The target is a DUF1540 domain-containing protein from Negativicutes.

Target sequence: MDKIRCDVVSCAHNKDRACYANCVDIVGSSARDAQATNCGSFLNKAHYSQLTDNTLSSGSCDCLQCAVETCKYHDNHLCALGSIQVSGGAVDYYTYTQCSSFVCQD

Starting binder: QEEDEEDFERFLRINVFNIRHDFRQNNPKNRTKELKEELEKEIKKIIKILKEQFEEYRRRKRRARGRSRRRRRRRRRQ

Predicted starting complex, target first:
């Protein structure tokens, strides 16, 4: 099972609804809802070259870091969930992505 | 504002980190000095694009009041 599932099809790291970046970082440290979180590893494939595209690799990303201290699952810059869902669709900038697995701890 | 800049700086760092790691993993035997120089040029290009997008995002957030009012008043001067 992929650690980071993703529907952001405009991202260079997306392959078959999974993430193939070397490391994913979720930002939005003060988020009060999922829409205030963002995937900090998003890169629009329109701006990316073939030299650095790792969607040809055989392994999906298993490195997940998180700056969202307001999330119930946040633990020392990591995520306690076994897998997360990153959402946004065909967006062109990272501020339109989100971690749909976010749950505000308050 | 402050959180937006902090998030953007973090966004830049992670992007560059991933780009460099992708290069190393996808070109283990083709990492000549020429290819590494090409990578650095691509990284600079991407950083420039991302910074321009961030500045545009910041302008959109600030545009509400001043531009519309100022444009109407200045039209009368001409």
């Amino acid at each position: 099972m992929d650690k980071i599932r993703c529907d952001v099809v405009s991202c260079a790291h997306n392959k078959d609804r999974a993430c193939y970046a070397n490391c994913v970082d979720i930002v939005g440290s003060s988020a009060r809802d999922a829409q205030a979180t963002n995937c900090g590893s998003f890169l629009n494939k329109a701006h990316y070259s073939q030299l650095t595209d790792n969607t040809l690799s055989s392994g999906s990303c298993d490195c997940l870091q998180c700056a969202v201290e307001t999330c119930k699952y946040h633990d020392n810059h990591l995520c306690a969930l076994g897998s997360i869902q990153v959402s946004g669709g065909a967006v062109d900038y990272y501020t339109y992505t989100q971690c749909s697995s976010f749950v505000c701890q308050d | 504002q402050e959180e937006d800049e902090e998030d953007f700086e973090r966004f830049l760092r992670i992007n560059v980190f991933n780009i460099r790691h992708d290069f190393r993993q996808n070109n283990p035997k083709n990492r000549t000095k020429e290819l590494k120089e090409e990578l650095e040029k691509e990284i600079k290009k991407i950083i420039k694009i991302l910074k321009e997008q961030f500045e545009e995002y910041r302008r959109r957030k600030r545009r509400a009041r001043g531009r519309s009012r100022r444009r109407r008043r200045r039209r009368r001067r001409q």

All structures and outcomes here are predicted rather than measured, so real binding may differ.

## Mutant 1: N18K

N18K, in the binder's first helix, is predicted to weaken binding. Asn18 hydrogen-bonds to the backbone of target Cys23, while the lysine version cannot be placed reliably on the target. A short amide can both donate and accept hydrogen bonds at close range, which a long, charged lysine probably cannot imitate. The starting design remains the running best.

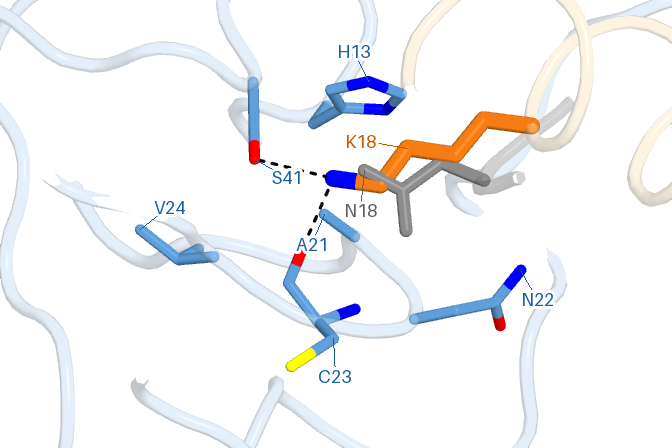
N18K beside target Asn22 and Cys23, with the old side chain in gray, the new one in orange and target residues in blue. In every panel, a dashed line is a polar contact in that particular model; the description keeps to bonds found in a majority of the models.

## Mutant 2: N27H and E42D

Combining N27H with E42D leaves predicted binding about the same, and neither is kept. In the binder's loop, residue 27 only grazes target Leu51, whether it is asparagine or histidine. On the second helix, the shorter Asp42 turns a marginal contact with target Ser49 into a hydrogen bond, with no net benefit to the pair.

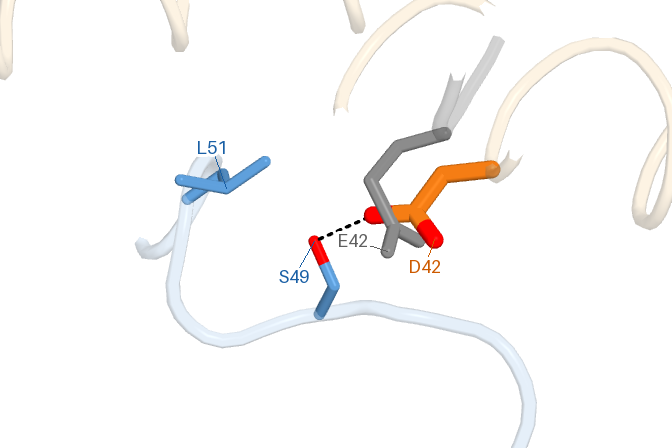
E42D next to target Ser49 and Leu51.

## Mutant 3: F8M

The F8M mutant is expected to be a weaker binder and is set aside. Phe8, on the first helix, makes only light contact with target Tyr93 and Tyr94, yet methionine leaves the binding mode uncertain. Such faint contacts do not explain the loss well, although the rigid ring may help support this part of the binder.

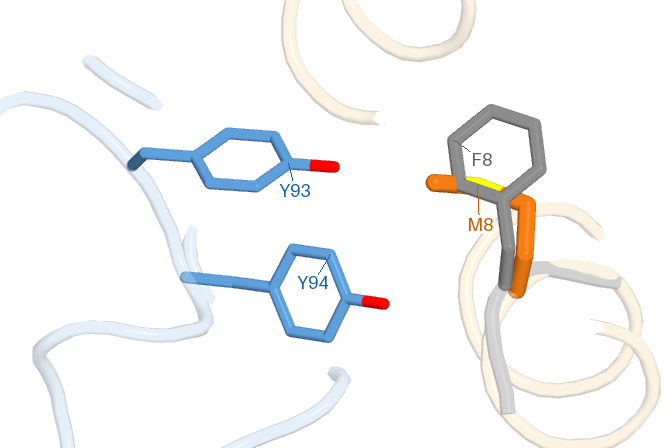
F8M alongside target Tyr93 and Tyr94.

## Mutant 4: F8M and I14L

F8M together with I14L comes out behind the running best in the prediction. The binder's Ile14 rests against target Asp25 and Ser41 from the first helix, and the mutant has no dependable placement to compare with that. Leucine branches farther from the backbone and might fit differently, but F8M is already unfavorable alone, so the effect of I14L is unclear.

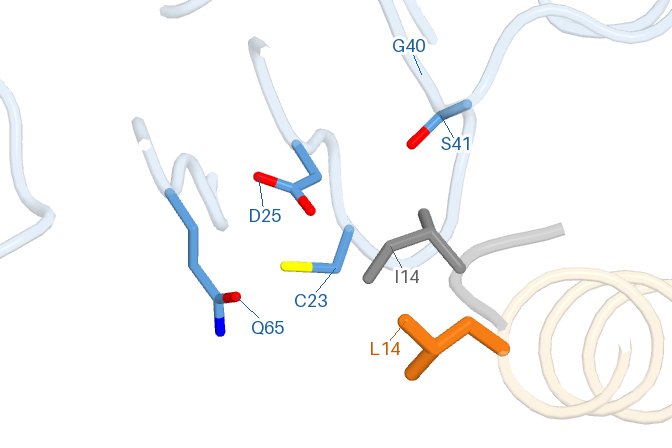
I14L among target Cys23, Asp25, Gly40 and Ser41.

## Mutant 5: N18Y and F54I

The pair N18Y and F54I is computed to be unfavorable and is dropped. No trustworthy complex emerges. Tyrosine puts a bulky ring where the binder's Asn18 bonds to the backbone of target Cys23, so, as with lysine, losing the compact amide is a plausible cause. Phe54, on the second helix, bonds to target Tyr93 through its own backbone, which isoleucine could also do, though F54I may still share the blame.

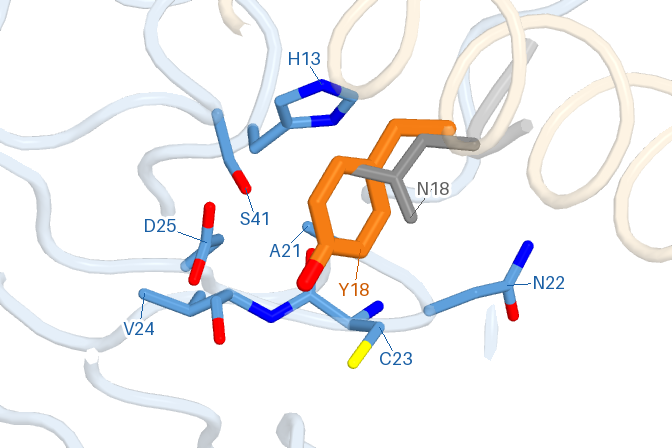
N18Y near target Asn22 and Cys23, with the mutant overlaid on the earlier design's pose.

## Mutant 6: Q25R

Q25R is predicted to strengthen binding greatly. Gln25, late in the first helix, has no consistent partner, whereas Arg25 lies against target Leu56. Arginine's long chain and flat guanidinium group offer packing surface as well as charge, and that reach probably extends the interface. Elsewhere, the backbone of binder Leu50 gains a hydrogen bond to target Tyr93, and binder Glu38 loses contact with target Leu51. This mutant becomes the running best.

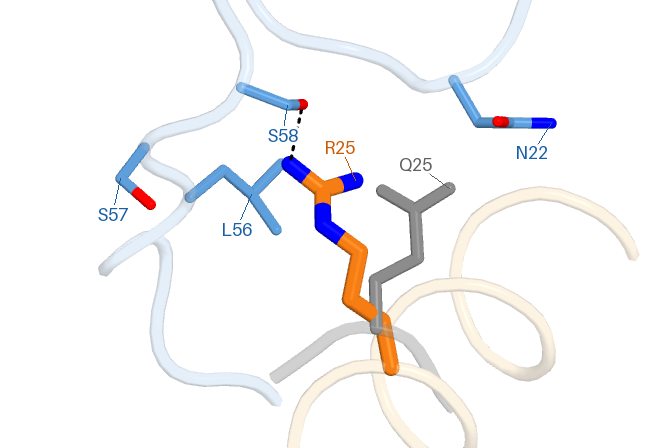
Q25R with target Asn22, Leu56, Ser57 and Ser58.

## Mutant 7: F11Y and I46N

With F11Y and I46N, the design comes out far behind in the prediction. The binder's Phe11 sits against target Gly40, Tyr93 and Tyr94; Tyr11 gives up Tyr93 and adds a hydrogen bond to the backbone of target Phe42. On the second helix, Ile46 brushes target Leu43 and His47, while Asn46 meets target Tyr48.

Despite some added packing, binder Asn15 and Asn18 lose their bonds to the target backbone at Gly40 and Asn22, respectively. The extra hydroxyl may displace the first helix, or the polar Asn46 may unsettle the binder's packing. Neither mutation is kept.

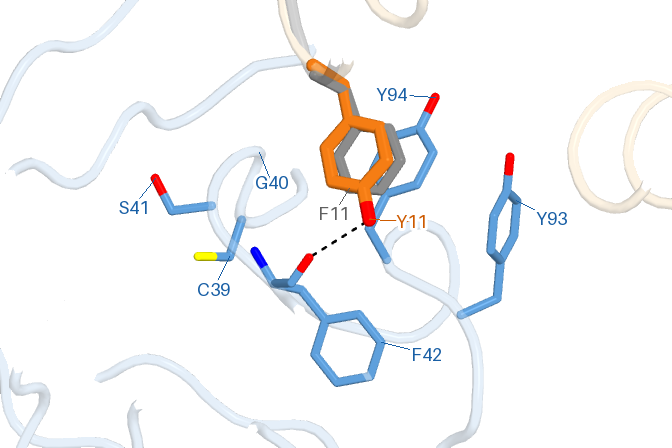
F11Y amid target Gly40, Phe42, Tyr93 and Tyr94.

## Mutant 8: D7N and Y57F

The mutant carrying D7N and Y57F is expected to be a stronger binder, and both mutations join Q25R in the running best. Binder Asn7 still touches target Val27 and bonds to the backbone of Gly28, and binder Phe57 still leans on target Thr95. The gain in packing is distant, between binder Asn26 and target Leu56, so the contacts explain little. Removing a charge or a hydroxyl might make burial less costly, but neither mutation is tested alone.

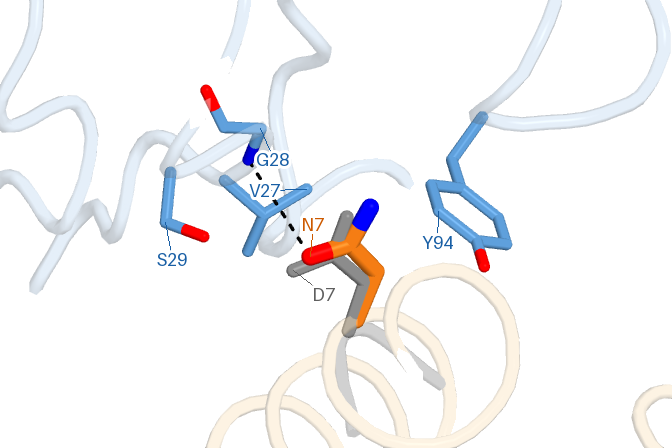
D7N beside target Val27, Gly28 and Ser29.

## Mutant 9: K45R

K45R is computed to be unfavorable, so the running best stands. Lys45, on the second helix, has no lasting contact with the target. Arg45 reaches the backbone of target His47, and binder Glu3 picks up a hydrogen bond to target Ser29. These gains do not account for the result, which shows that extra hydrogen bonds alone are a poor guide.

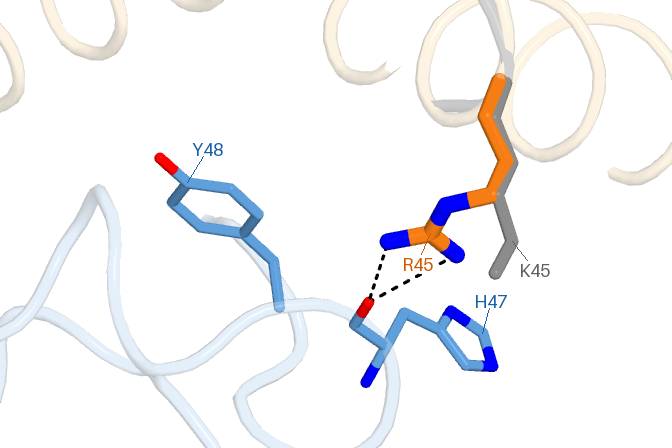
K45R near target His47 and Tyr48.

## Mutant 10: E3Q and I14V

Together, E3Q and I14V are predicted to weaken binding, and both are discarded. Binder Gln3 still hydrogen-bonds to target Ser29 and Ser30, but no longer to their backbone as Glu3 does. The smaller Val14 keeps target Asp25 and Ser41 but falls short of Cys23. Binder Phe17 and Asn18 also lose contacts with target Asn22, as does binder Phe11 with target Tyr93. Either the missing carboxylate or the reduced bulk could loosen the first helix's fit.

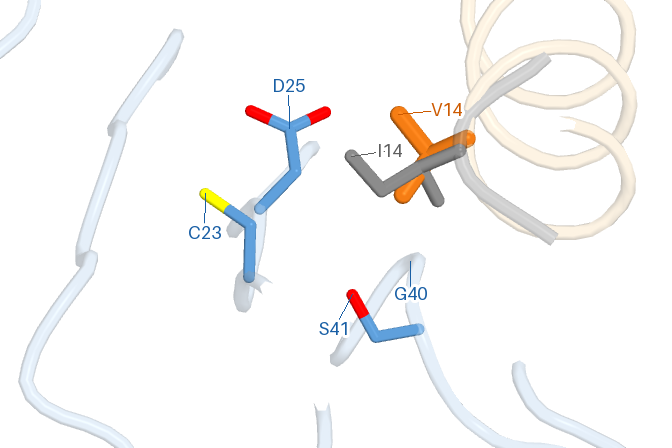
I14V facing target Cys23, Asp25 and Ser41.

## Mutant 11: N15L and R25Q

N15L with R25Q is expected to give a much weaker binder and is not carried forward. The prediction fails to settle on a convincing complex. Leucine's side chain cannot make the hydrogen bonds that binder Asn15 forms with the backbone of target Gly40 and Phe42. Meanwhile, R25Q removes the arginine now lying against target Leu56 and Ser57. Since that reverses a large predicted gain, the cost of N15L itself is unknown.

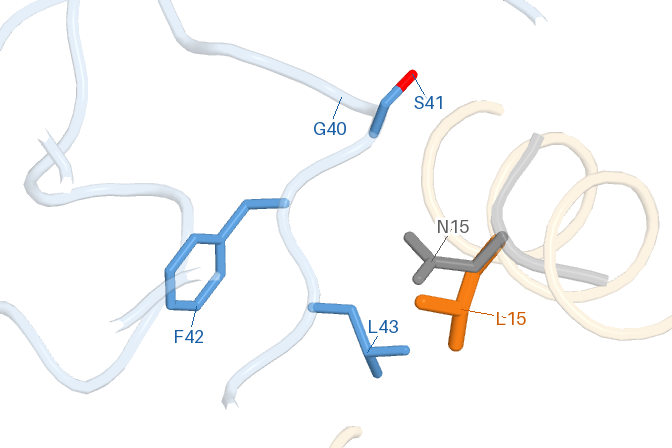
N15L next to target Gly40, Ser41, Phe42 and Leu43.

## Mutant 12: N26K

N26K comes out about level with the running best in the prediction and is not adopted. At the end of the first helix, Asn26 bonds to the backbone of target Asp53 and touches Leu56. Lysine bonds to the backbone of target Gln50 instead and stretches along Thr52, Asp53 and Leu56. This target loop seems to accept either arrangement.

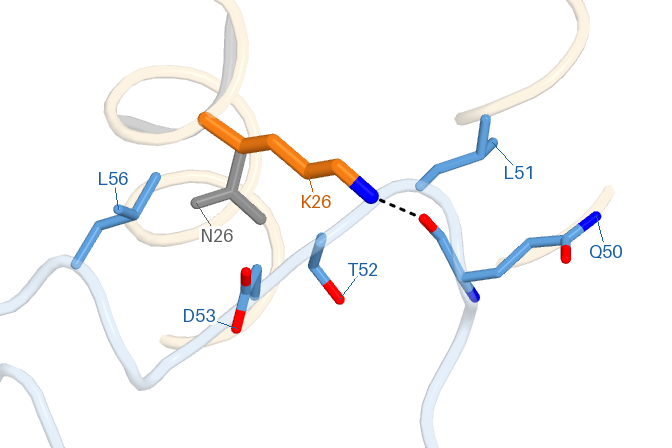
N26K by target Gln50, Thr52, Asp53 and Leu56.

## Mutant 13: F11H and K45R

F11H combined with K45R is predicted to strengthen binding, and both enter the running best. Binder His11 stays against target Tyr94, lets go of Tyr93, and hydrogen-bonds to the backbone of Gly40, where phenylalanine only packs. Arg45 again reaches the backbone of target His47. Binder Phe8, Phe17 and Glu42 gain contacts with target Tyr94, Cys23 and Ser49, respectively, while binder Leu50 loses its bond to target Tyr93.

Because K45R alone is unfavorable, F11H appears to make the difference, though it may depend on the arginine. A compact polar ring plausibly suits a site lined by both backbone groups and tyrosine.

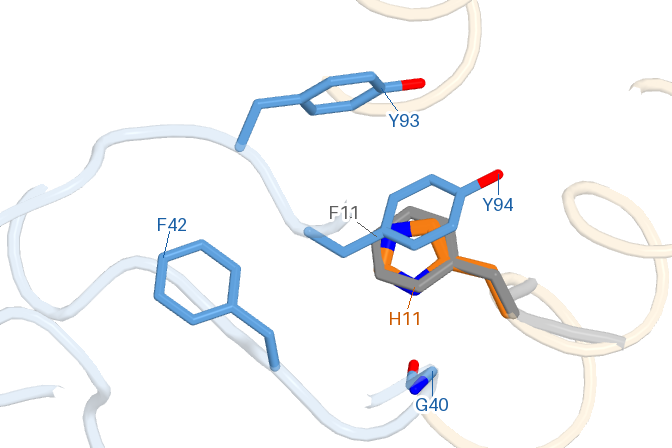
F11H among target Gly40, Phe42, Tyr93 and Tyr94.

## Mutant 14: R10F and I19Q

R10F plus I19Q is computed to be strongly unfavorable, and neither is retained. Binder Arg10 forms a salt bridge with target Asp25 and lies against Val27 and Ala67; phenylalanine keeps only Val27. Binder Gln19 preserves isoleucine's contact with target Thr52 and adds a hydrogen bond to it. Binder Ile14 and Phe17 also lose target Cys23, and binder Asn18 loses its bond to target Asn22. The broken salt bridge is the likelier cause, but a polar residue at position 19 may contribute.

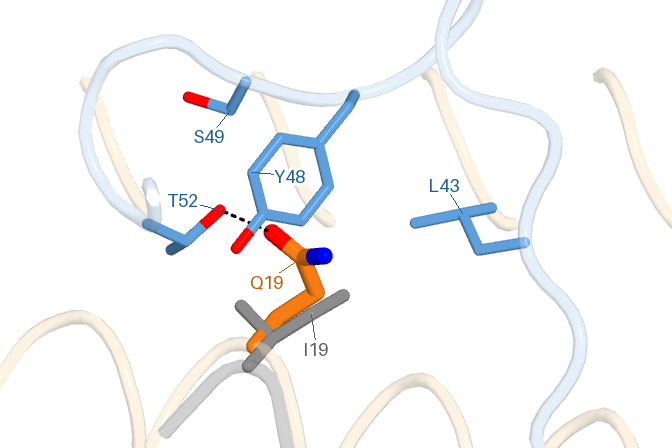
I19Q near target Leu43, Tyr48 and Thr52.

## Mutant 15: F17W and N26Q

Predicted binding is essentially unchanged by F17W and N26Q, so the running best stays. Binder Trp17 covers target Asn22 and Cys23 just as phenylalanine does. Binder Gln26 keeps the bond to the backbone of target Asp53 but gives up Leu51 and Leu56. New hydrogen bonds from binder Asn18 and Arg25 to target Asn22 may offset those losses.

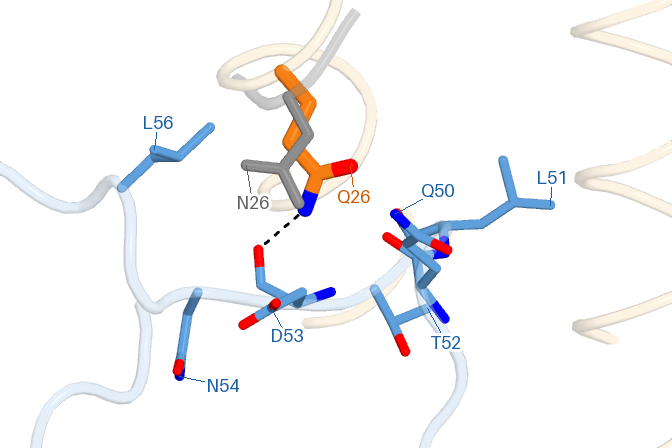
N26Q alongside target Leu51, Asp53 and Leu56.

## Mutant 16: R72A

R72A is computed to be roughly neutral and is not kept. This position lies far along the binder's second helix, where neither arginine nor alanine holds a stable contact with the target, which probably explains why losing the charge matters so little.

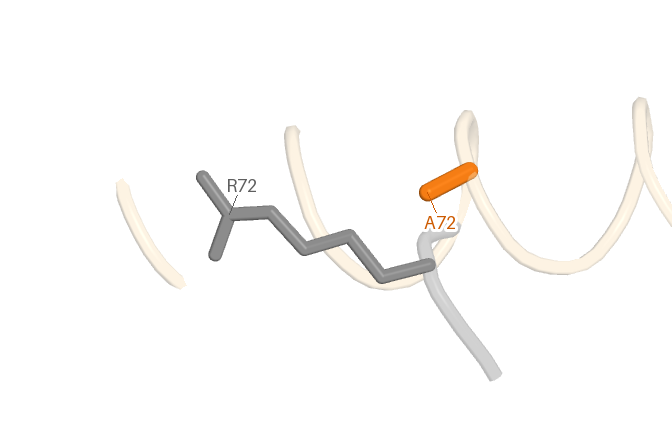
R72A, with no target residue near enough to be drawn.

## What the predictions favor

The best design overall is mutant 13, which carries D7N, F11H, Q25R, K45R and Y57F and is expected to be a far stronger binder than the starting design.

Final binder: QEEDEENFERHLRINVFNIRHDFRRNNPKNRTKELKEELEKEIKRIIKILKEQFEEFRRRKRRARGRSRRRRRRRRRQ

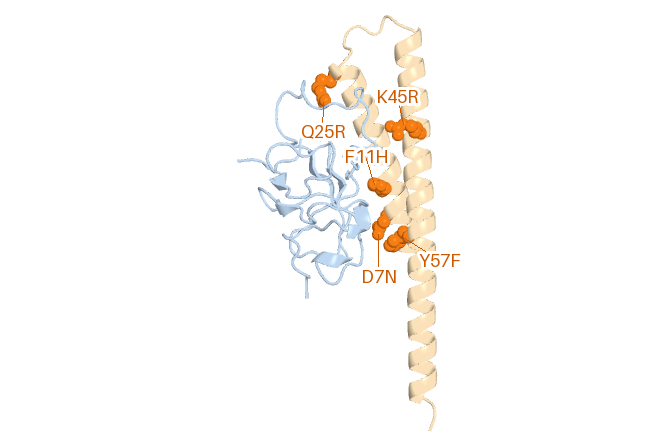
The whole final complex, with the target in pale blue, the binder in pale orange and side chains that differ from the start as orange spheres.

The predictions favor a first helix that offers hydrogen bonds to the backbone of the target's loops. Binder Glu3 meets target Ser29 and Ser30, binder Asn7 meets Gly28, binder Asn15 meets Gly40 and Phe42, and binder Asn18 meets Asn22 and Cys23. The case for a short amide is clearest at position 18. Between these positions, the favored binder residues are Arg10 to pair with target Asp25, a small polar ring at 11 beside target Gly40 and Tyr94, and isoleucine at 14 to fill the space by target Cys23 and Ser41.

Arginine at binder position 25, reaching target Leu56, gives the clearest predicted gain from a single mutation. The second helix adds packing, with Ile46 and Ile49 against target His47 and Phe57 against target Tyr93 and Thr95. Its Arg45 is favored only in the company of His11. Binder positions 17, 26, 27, 42 and 72 appear tolerant of the replacements tried.

The predictions argue against long or bulky residues at binder position 18 and methionine at 8. Less certainly, since these changes come in pairs, they also disfavor losing the Arg10 salt bridge, replacing Ile14 or Asn15, and placing tyrosine at 11. A new hydrogen bond seems most useful when the first helix keeps its existing bonds to the target backbone.